Interviewer: The target is a non-specific serine/threonine protein kinase from Mesangiospermae: MQTNKEFFPTITVLHIFRQLCAGLKHMQNFDPPYAHNDVKPGNVLITHRKGQQPLALLMDFGSARPARKEIRSRAEALQIQEWAAEHCSAPFRAPELWDCPSHANIDERTDIWSLGCTLYAIMNIFVPLKIKCSS

The starting nanobody, numbered sequentially, is: DVQLQASGGGSVQAGGSLRLSCVASQNILDFFFMGWYRQVPGSQRERVALIAPFPTLYAGSVEGRFTISRDNAKNSIYLQMNNLKPEDSAVYYCRAYSYGPYWGQGTQVTVSS

The predicted pose of the binder on its target:
Amino acid sequence: MQTNKEFFPTITVLHIFRQLCAGLKHMQNFDPPYAHNDVKPGNVLITHRKGQQPLALLMDFGSARPARKEIRSRAEALQIQEWAAEHCSAPFRAPELWDCPSHANIDERTDIWSLGCTLYAIMNIFVPLKIKCSS
Amino acid sequence: DVQLQASGGGSVQAGGSLRLSCVASQNILDFFFMGWYRQVPGSQRERVALIAPFPTLYAGSVEGRFTISRDNAKNSIYLQMNNLKPEDSAVYYCRAYSYGPYWGQGTQVTVSS
């Protein structure tokens, strides 16, 4: 796949990051709080606007679910790991979803890990992003 | 096959500092994340600090005292341990993860009161 050879300026990347954080915070304000669970460059839509900073939106909510889960057994830990293997993209999957402790509290911070990985990819790796031009 | 070489352990008085190093045999950008675990005899290994290129994660008991960092050019990660306490005494293991876990040999940290 031919990747985009153009890089975003650092200030634009920080703007994108702030907007993605706002989107995740919006989900975290649900009752109960929700996590996206598949934050990655391929699920970021960039909408260009004339004379304004671009909008960045999270897309593809097919893995979204309530963010908080108490893990009370090894069986529950294995179940969330198996779920994550099918629903969360490996390079961006939080470590607690790779190797979940038998007693743990999983929460919305899994998306924050994925967002950090996404930010690095956007800044340093040619990755395809979905780009939409709007008036 | 991935080789992880941990070093930097030793004995120190409470309140002291140590810096652990872990050198990988390959480009660490090929891993999803790396980090440090620790184990005392008779207990399970516990997560101390993890790092991907940008995000980090710390155990609550070490947050504010320990700092994980990486140097991609040297294929290394580091754990700066400040204000050490006797309860930090353990064997510390370096870990890397891609589609399977890789573990280094442990390095002993002993903190005396």

Designer: All structures and outcomes here are computed predictions, not measurements.

Interviewer: What do A52V and F54R do in the nanobody's CDR2?

Designer: A52 rests on target W113, and F54 on G116, L119, Y120 and M123. Predicted affinity decreases sharply, and no reliable pose emerges. Charge on that hydrophobic patch or crowding by valine could be responsible.

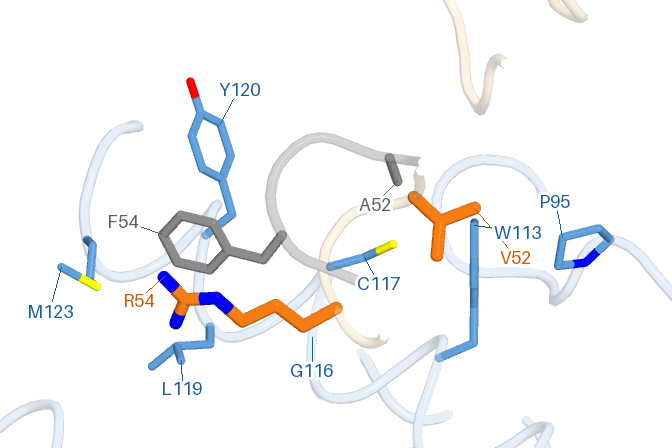
A52V and F54R overlaid on the earlier pose, with old side chains gray, new ones orange, and target residues, including W113 and Y120, blue. Only one of the repeated predictions is pictured each time, with dashes for its possible hydrogen bonds; the text follows the consensus of the predictions, so the two can differ.

Interviewer: What about F33Y in CDR1 with S98V in CDR3?

Designer: F33 lies against target P95, W98 and W113, while binder S98 grazes target W98. Predicted binding is much weaker, with placement uncertain. Burying tyrosine's hydroxyl may be costly, though valine could contribute.

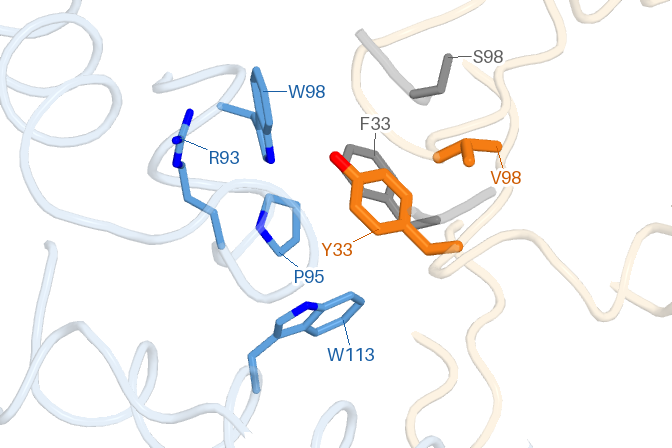
F33Y and S98V beside target P95, W98 and W113.

Interviewer: And L50M in CDR2?

Designer: L50 contacts target P95. The mutation is predicted to impair binding severely, leaving no dependable pose. Flexible methionine may fit less snugly than a branched side chain.

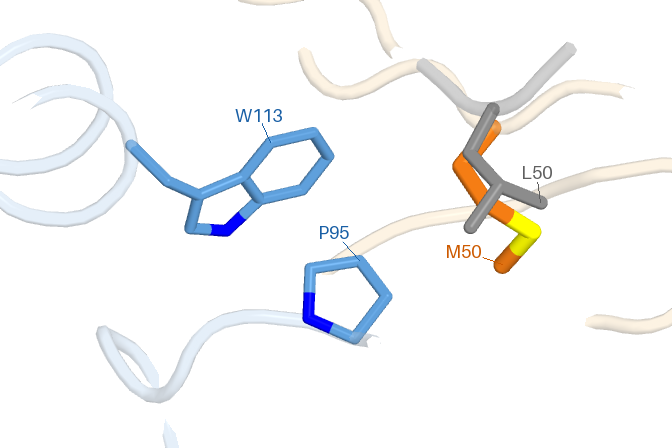
L50M near target P95 and W113.

Interviewer: How does I51W with R95Y fare?

Designer: I51 in CDR2 brushes target W113, and R95 in CDR3 forms a salt bridge with target D99. This variant is far inferior by the score and cannot be placed reliably. Added bulk or lost charge pairing might explain it.

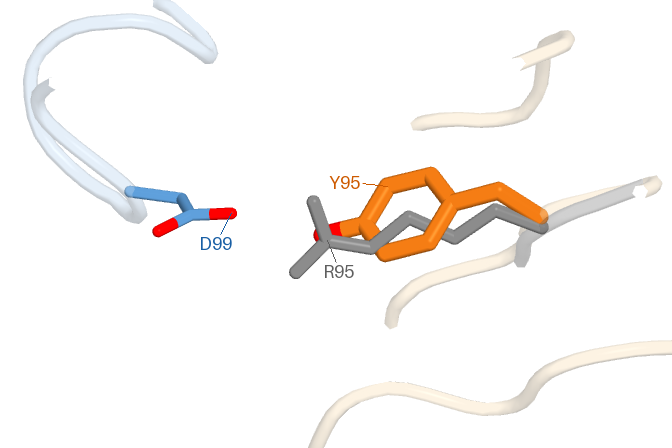
R95Y overlaid on the earlier pose beside target D99.

Interviewer: What happens with Y97N in CDR3?

Designer: Y97 leans on target W98. Predicted affinity increases over the starting design, so this becomes the running best. Asparagine only skims W98, and the contacts do not explain the gain.

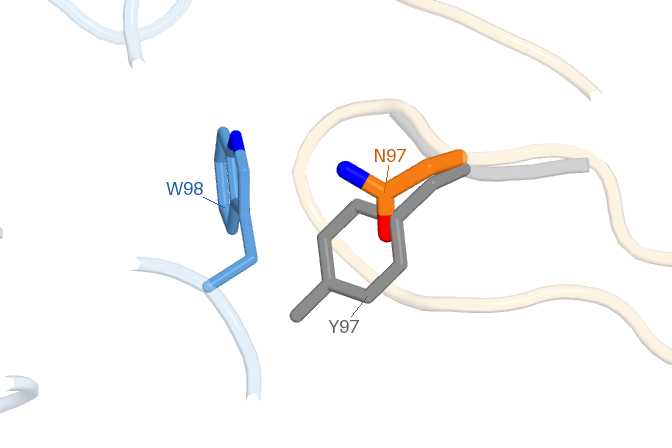
Y97N beside target W98.

Interviewer: From there, what about F33L with the reversal N97Y?

Designer: F33 meets target P95, W98 and W113, while N97 has that light W98 contact. There is a large predicted loss and no trustworthy pose. The reversal undoes a favorable mutation, and leucine may cover the target's rings poorly.

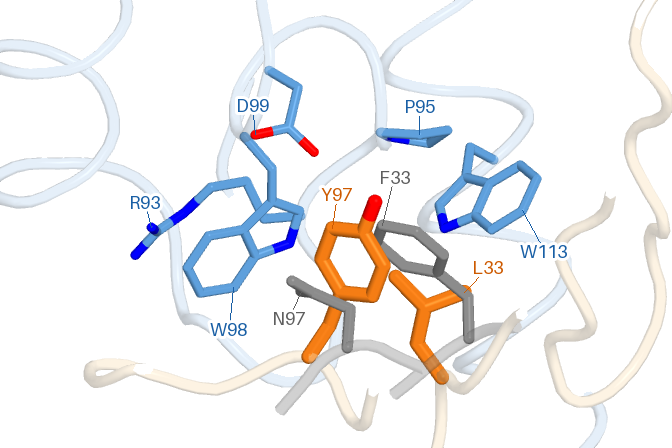
F33L and N97Y near target P95, W98 and W113.

Interviewer: And F33I alone, keeping N97?

Designer: It replaces the same ring against target P95, W98 and W113. Predicted affinity decreases steeply, and the pose is unresolved. Hydrophobicity alone seems insufficient; a flat aromatic face probably suits the proline and tryptophans better.

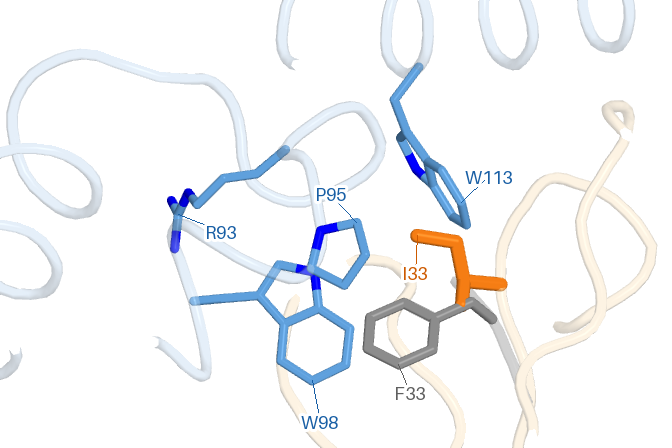
F33I among target P95, W98 and W113.

Interviewer: What does T56W do in CDR2?

Designer: T56 hardly reaches target W113. The variant is far inferior to the running best by the score. Tryptophan meets target L119, Y120 and M123 in a shifted pose. Binder F54 trades L119 and M123 for C117, binder L57 gains G116, and binder P55 loses W113. The new ring seems to displace better packing.

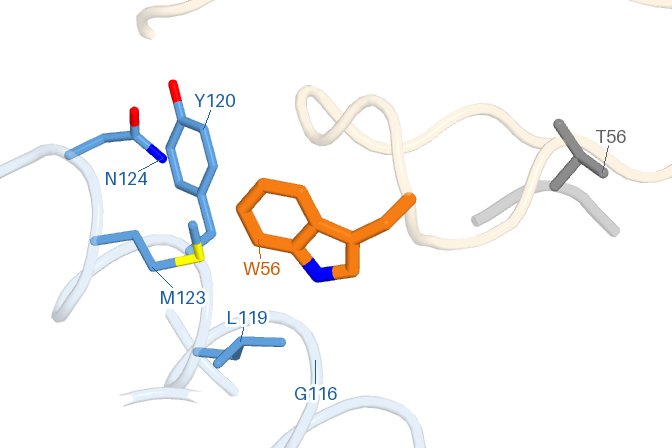
T56W near target L119, Y120 and M123, with the old binder overlaid on the new pose.

Interviewer: How about A52K?

Designer: A52 sits against target W113. Predicted binding is far weaker, without a credible pose. A long, charged side chain probably cannot fit where the methyl group does.

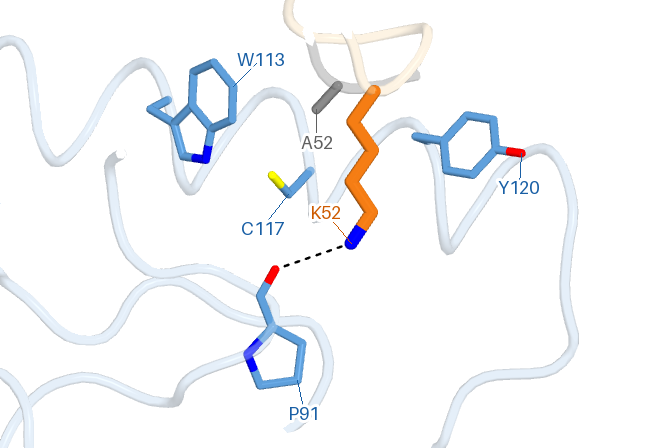
A52K near target W113, C117 and Y120.

Interviewer: And A52P with P55I, both in CDR2?

Designer: Both original residues touch target W113, and P55 also meets G116 and C117. The pair brings a large predicted loss and uncertain placement. Adding one proline while removing another may reshape the loop.

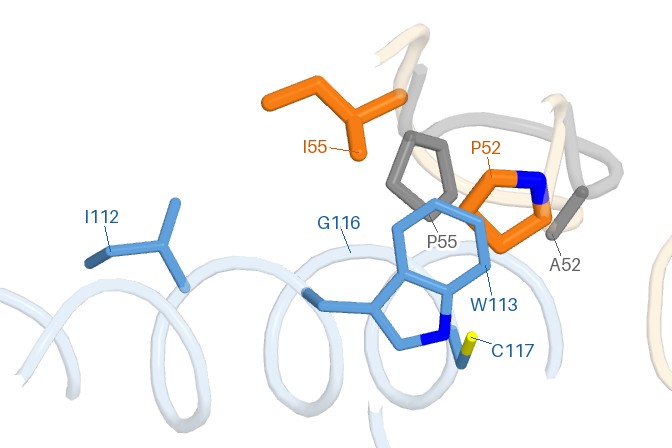
A52P and P55I overlaid on the earlier pose near target W113, G116 and C117.

Interviewer: What about P55T by itself?

Designer: P55 spans target W113, G116 and C117. Predicted affinity decreases. Threonine keeps only W113, suggesting that proline's compact ring fits this helix surface better.

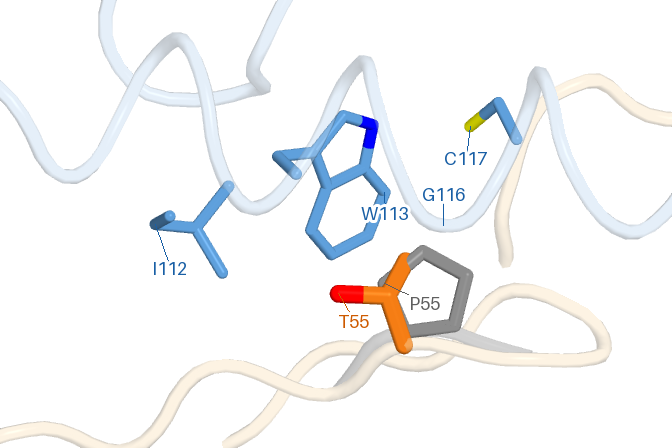
P55T beside target W113, G116 and C117.

Interviewer: What comes of L50I with S98K?

Designer: L50 rests on target P95, and binder S98 brushes target W98. Predicted binding is much stronger, and both mutations join Y97N in the running best. Isoleucine keeps P95 and adds W113, lysine only grazes W98, and binder framework residue R47 gains a hydrogen bond to the target's D99 backbone. Branching nearer the backbone may let isoleucine fill the space better than leucine or methionine, but neither mutation can be credited alone.

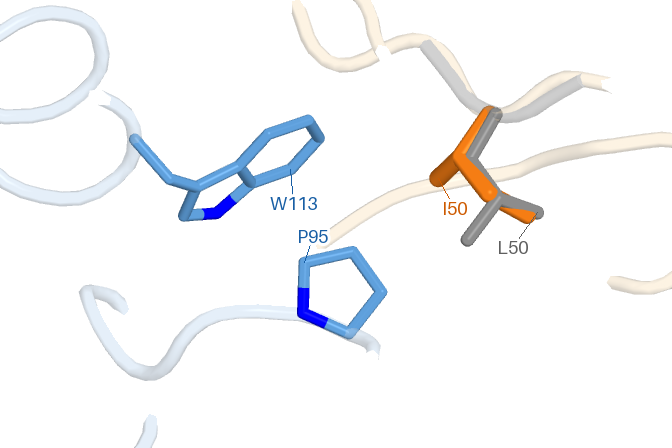
L50I beside target P95 and W113.

Interviewer: On that background, how do L29I and Y99W fare?

Designer: L29 in CDR1 now just skims target Y120, while Y99 in CDR3 contacts target A90. The pair is predicted to impair binding. Isoleucine settles against Y120, but tryptophan finds no consistent partner. Losing the A90 contact may outweigh the added packing.

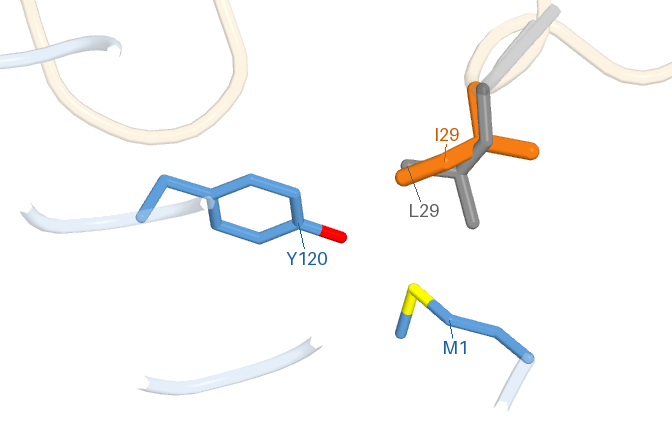
L29I near target M1 and Y120.

Interviewer: And F33M?

Designer: F33 still lies against target P95, W98 and W113. Predicted affinity decreases greatly, with no convincing pose. Methionine is hydrophobic but lacks a ring, again suggesting that phenylalanine's shape matters.

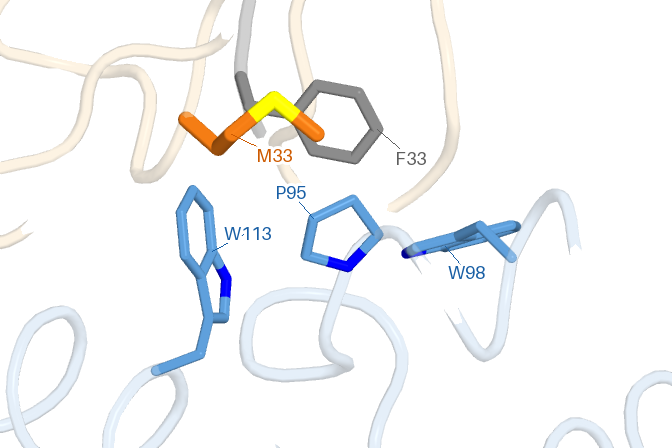
F33M among target P95, W98 and W113.

Interviewer: What does I51W do without R95Y?

Designer: I51 makes only glancing contact with target W113. The variant is far inferior by the score, and its placement is unclear. So slight a contact explains little; tryptophan may instead disturb the nanobody's own packing beneath CDR2.

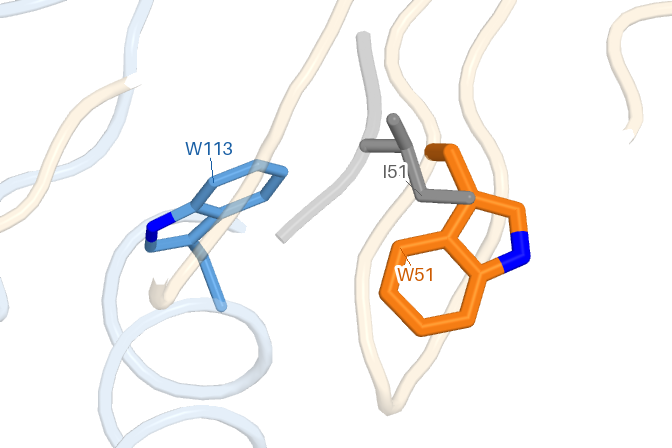
I51W near target W113.

Interviewer: How about P55S?

Designer: P55 covers target W113, G116 and C117. The predicted loss is large. Serine retains only W113, and binder L57 loses that tryptophan, although binder N97 gains packing against target W98. Like threonine, serine probably lacks proline's fit and rigidity.

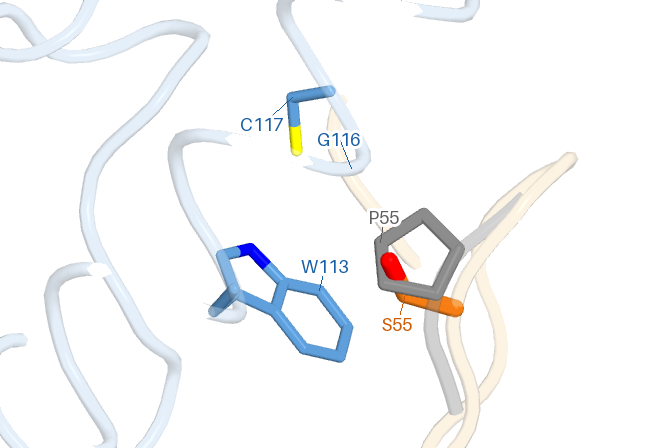
P55S beside target W113, G116 and C117.

Interviewer: And P53I in CDR2?

Designer: P53 leans on target Y120. Predicted binding is much weaker. Isoleucine still meets Y120, so the contacts offer no explanation; proline may be holding the loop's shape.

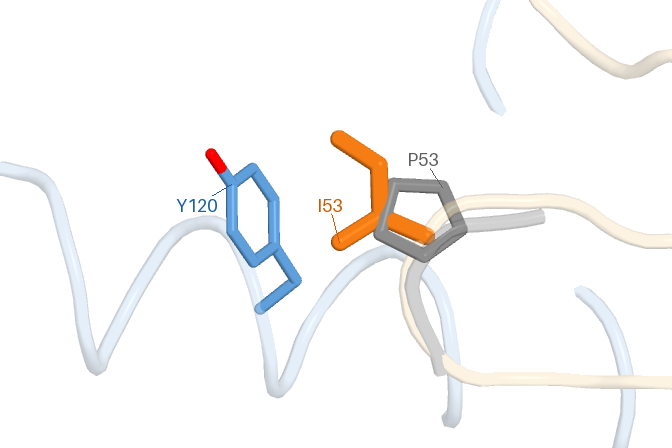
P53I beside target Y120.

Interviewer: What about R95Y with Y99R?

Designer: R95 pairs with the charge of target D99, and binder Y99 rests on target A90. The variant is inferior by the score. Y95 hydrogen-bonds to D99, R99 merely brushes A90 and W98, and binder L57 loses target W113. A neutral hydrogen bond may not replace the salt bridge, though reduced packing could also matter.

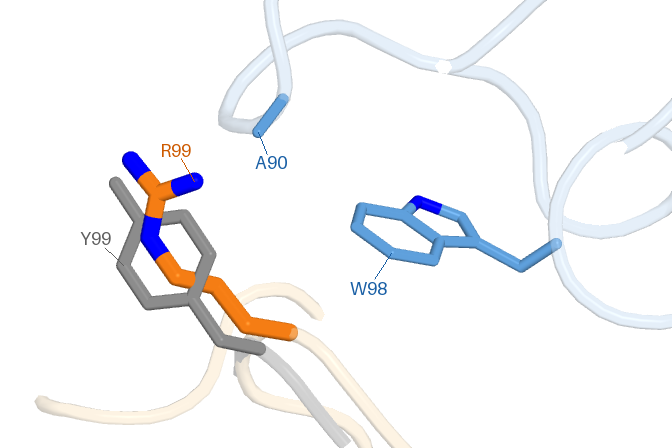
Y99R near target A90 and W98.

Interviewer: Which design is best overall?

Designer: The one carrying L50I, Y97N and S98K, with much stronger predicted binding than the start and a confidently modelled interface: DVQLQASGGGSVQAGGSLRLSCVASQNILDFFFMGWYRQVPGSQRERVAIIAPFPTLYAGSVEGRFTISRDNAKNSIYLQMNNLKPEDSAVYYCRANKYGPYWGQGTQVTVSS

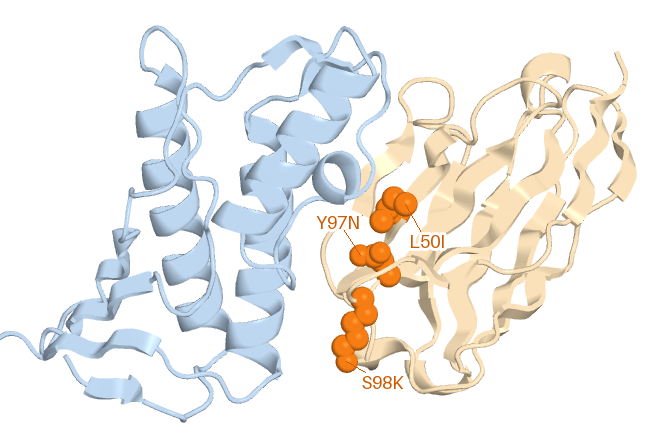
The final complex, with the target pale blue, the binder pale orange, and the L50I, Y97N and S98K side chains as orange spheres.

Interviewer: What does this target want from a binder?

Designer: The predictions favor closely fitted hydrophobic side chains around target P95, W98 and W113: phenylalanine at binder position 33, branched residues at 50 and 57, and small alanine at 52. Binder P53, F54 and P55 cover the target helix from W113 to M123, while aromatic binder residues F32 and Y99 meet the loop at A90. Target D99 takes polar partners, with a salt bridge from binder R95 and hydrogen bonds from framework Y37 and R47.

In the binder, the predictions also favor asparagine over tyrosine at 97, and I50 together with K98. They disfavor replacing F33 or either CDR2 proline, methionine at 50, lysine at 52, and tryptophan at 51 or 56.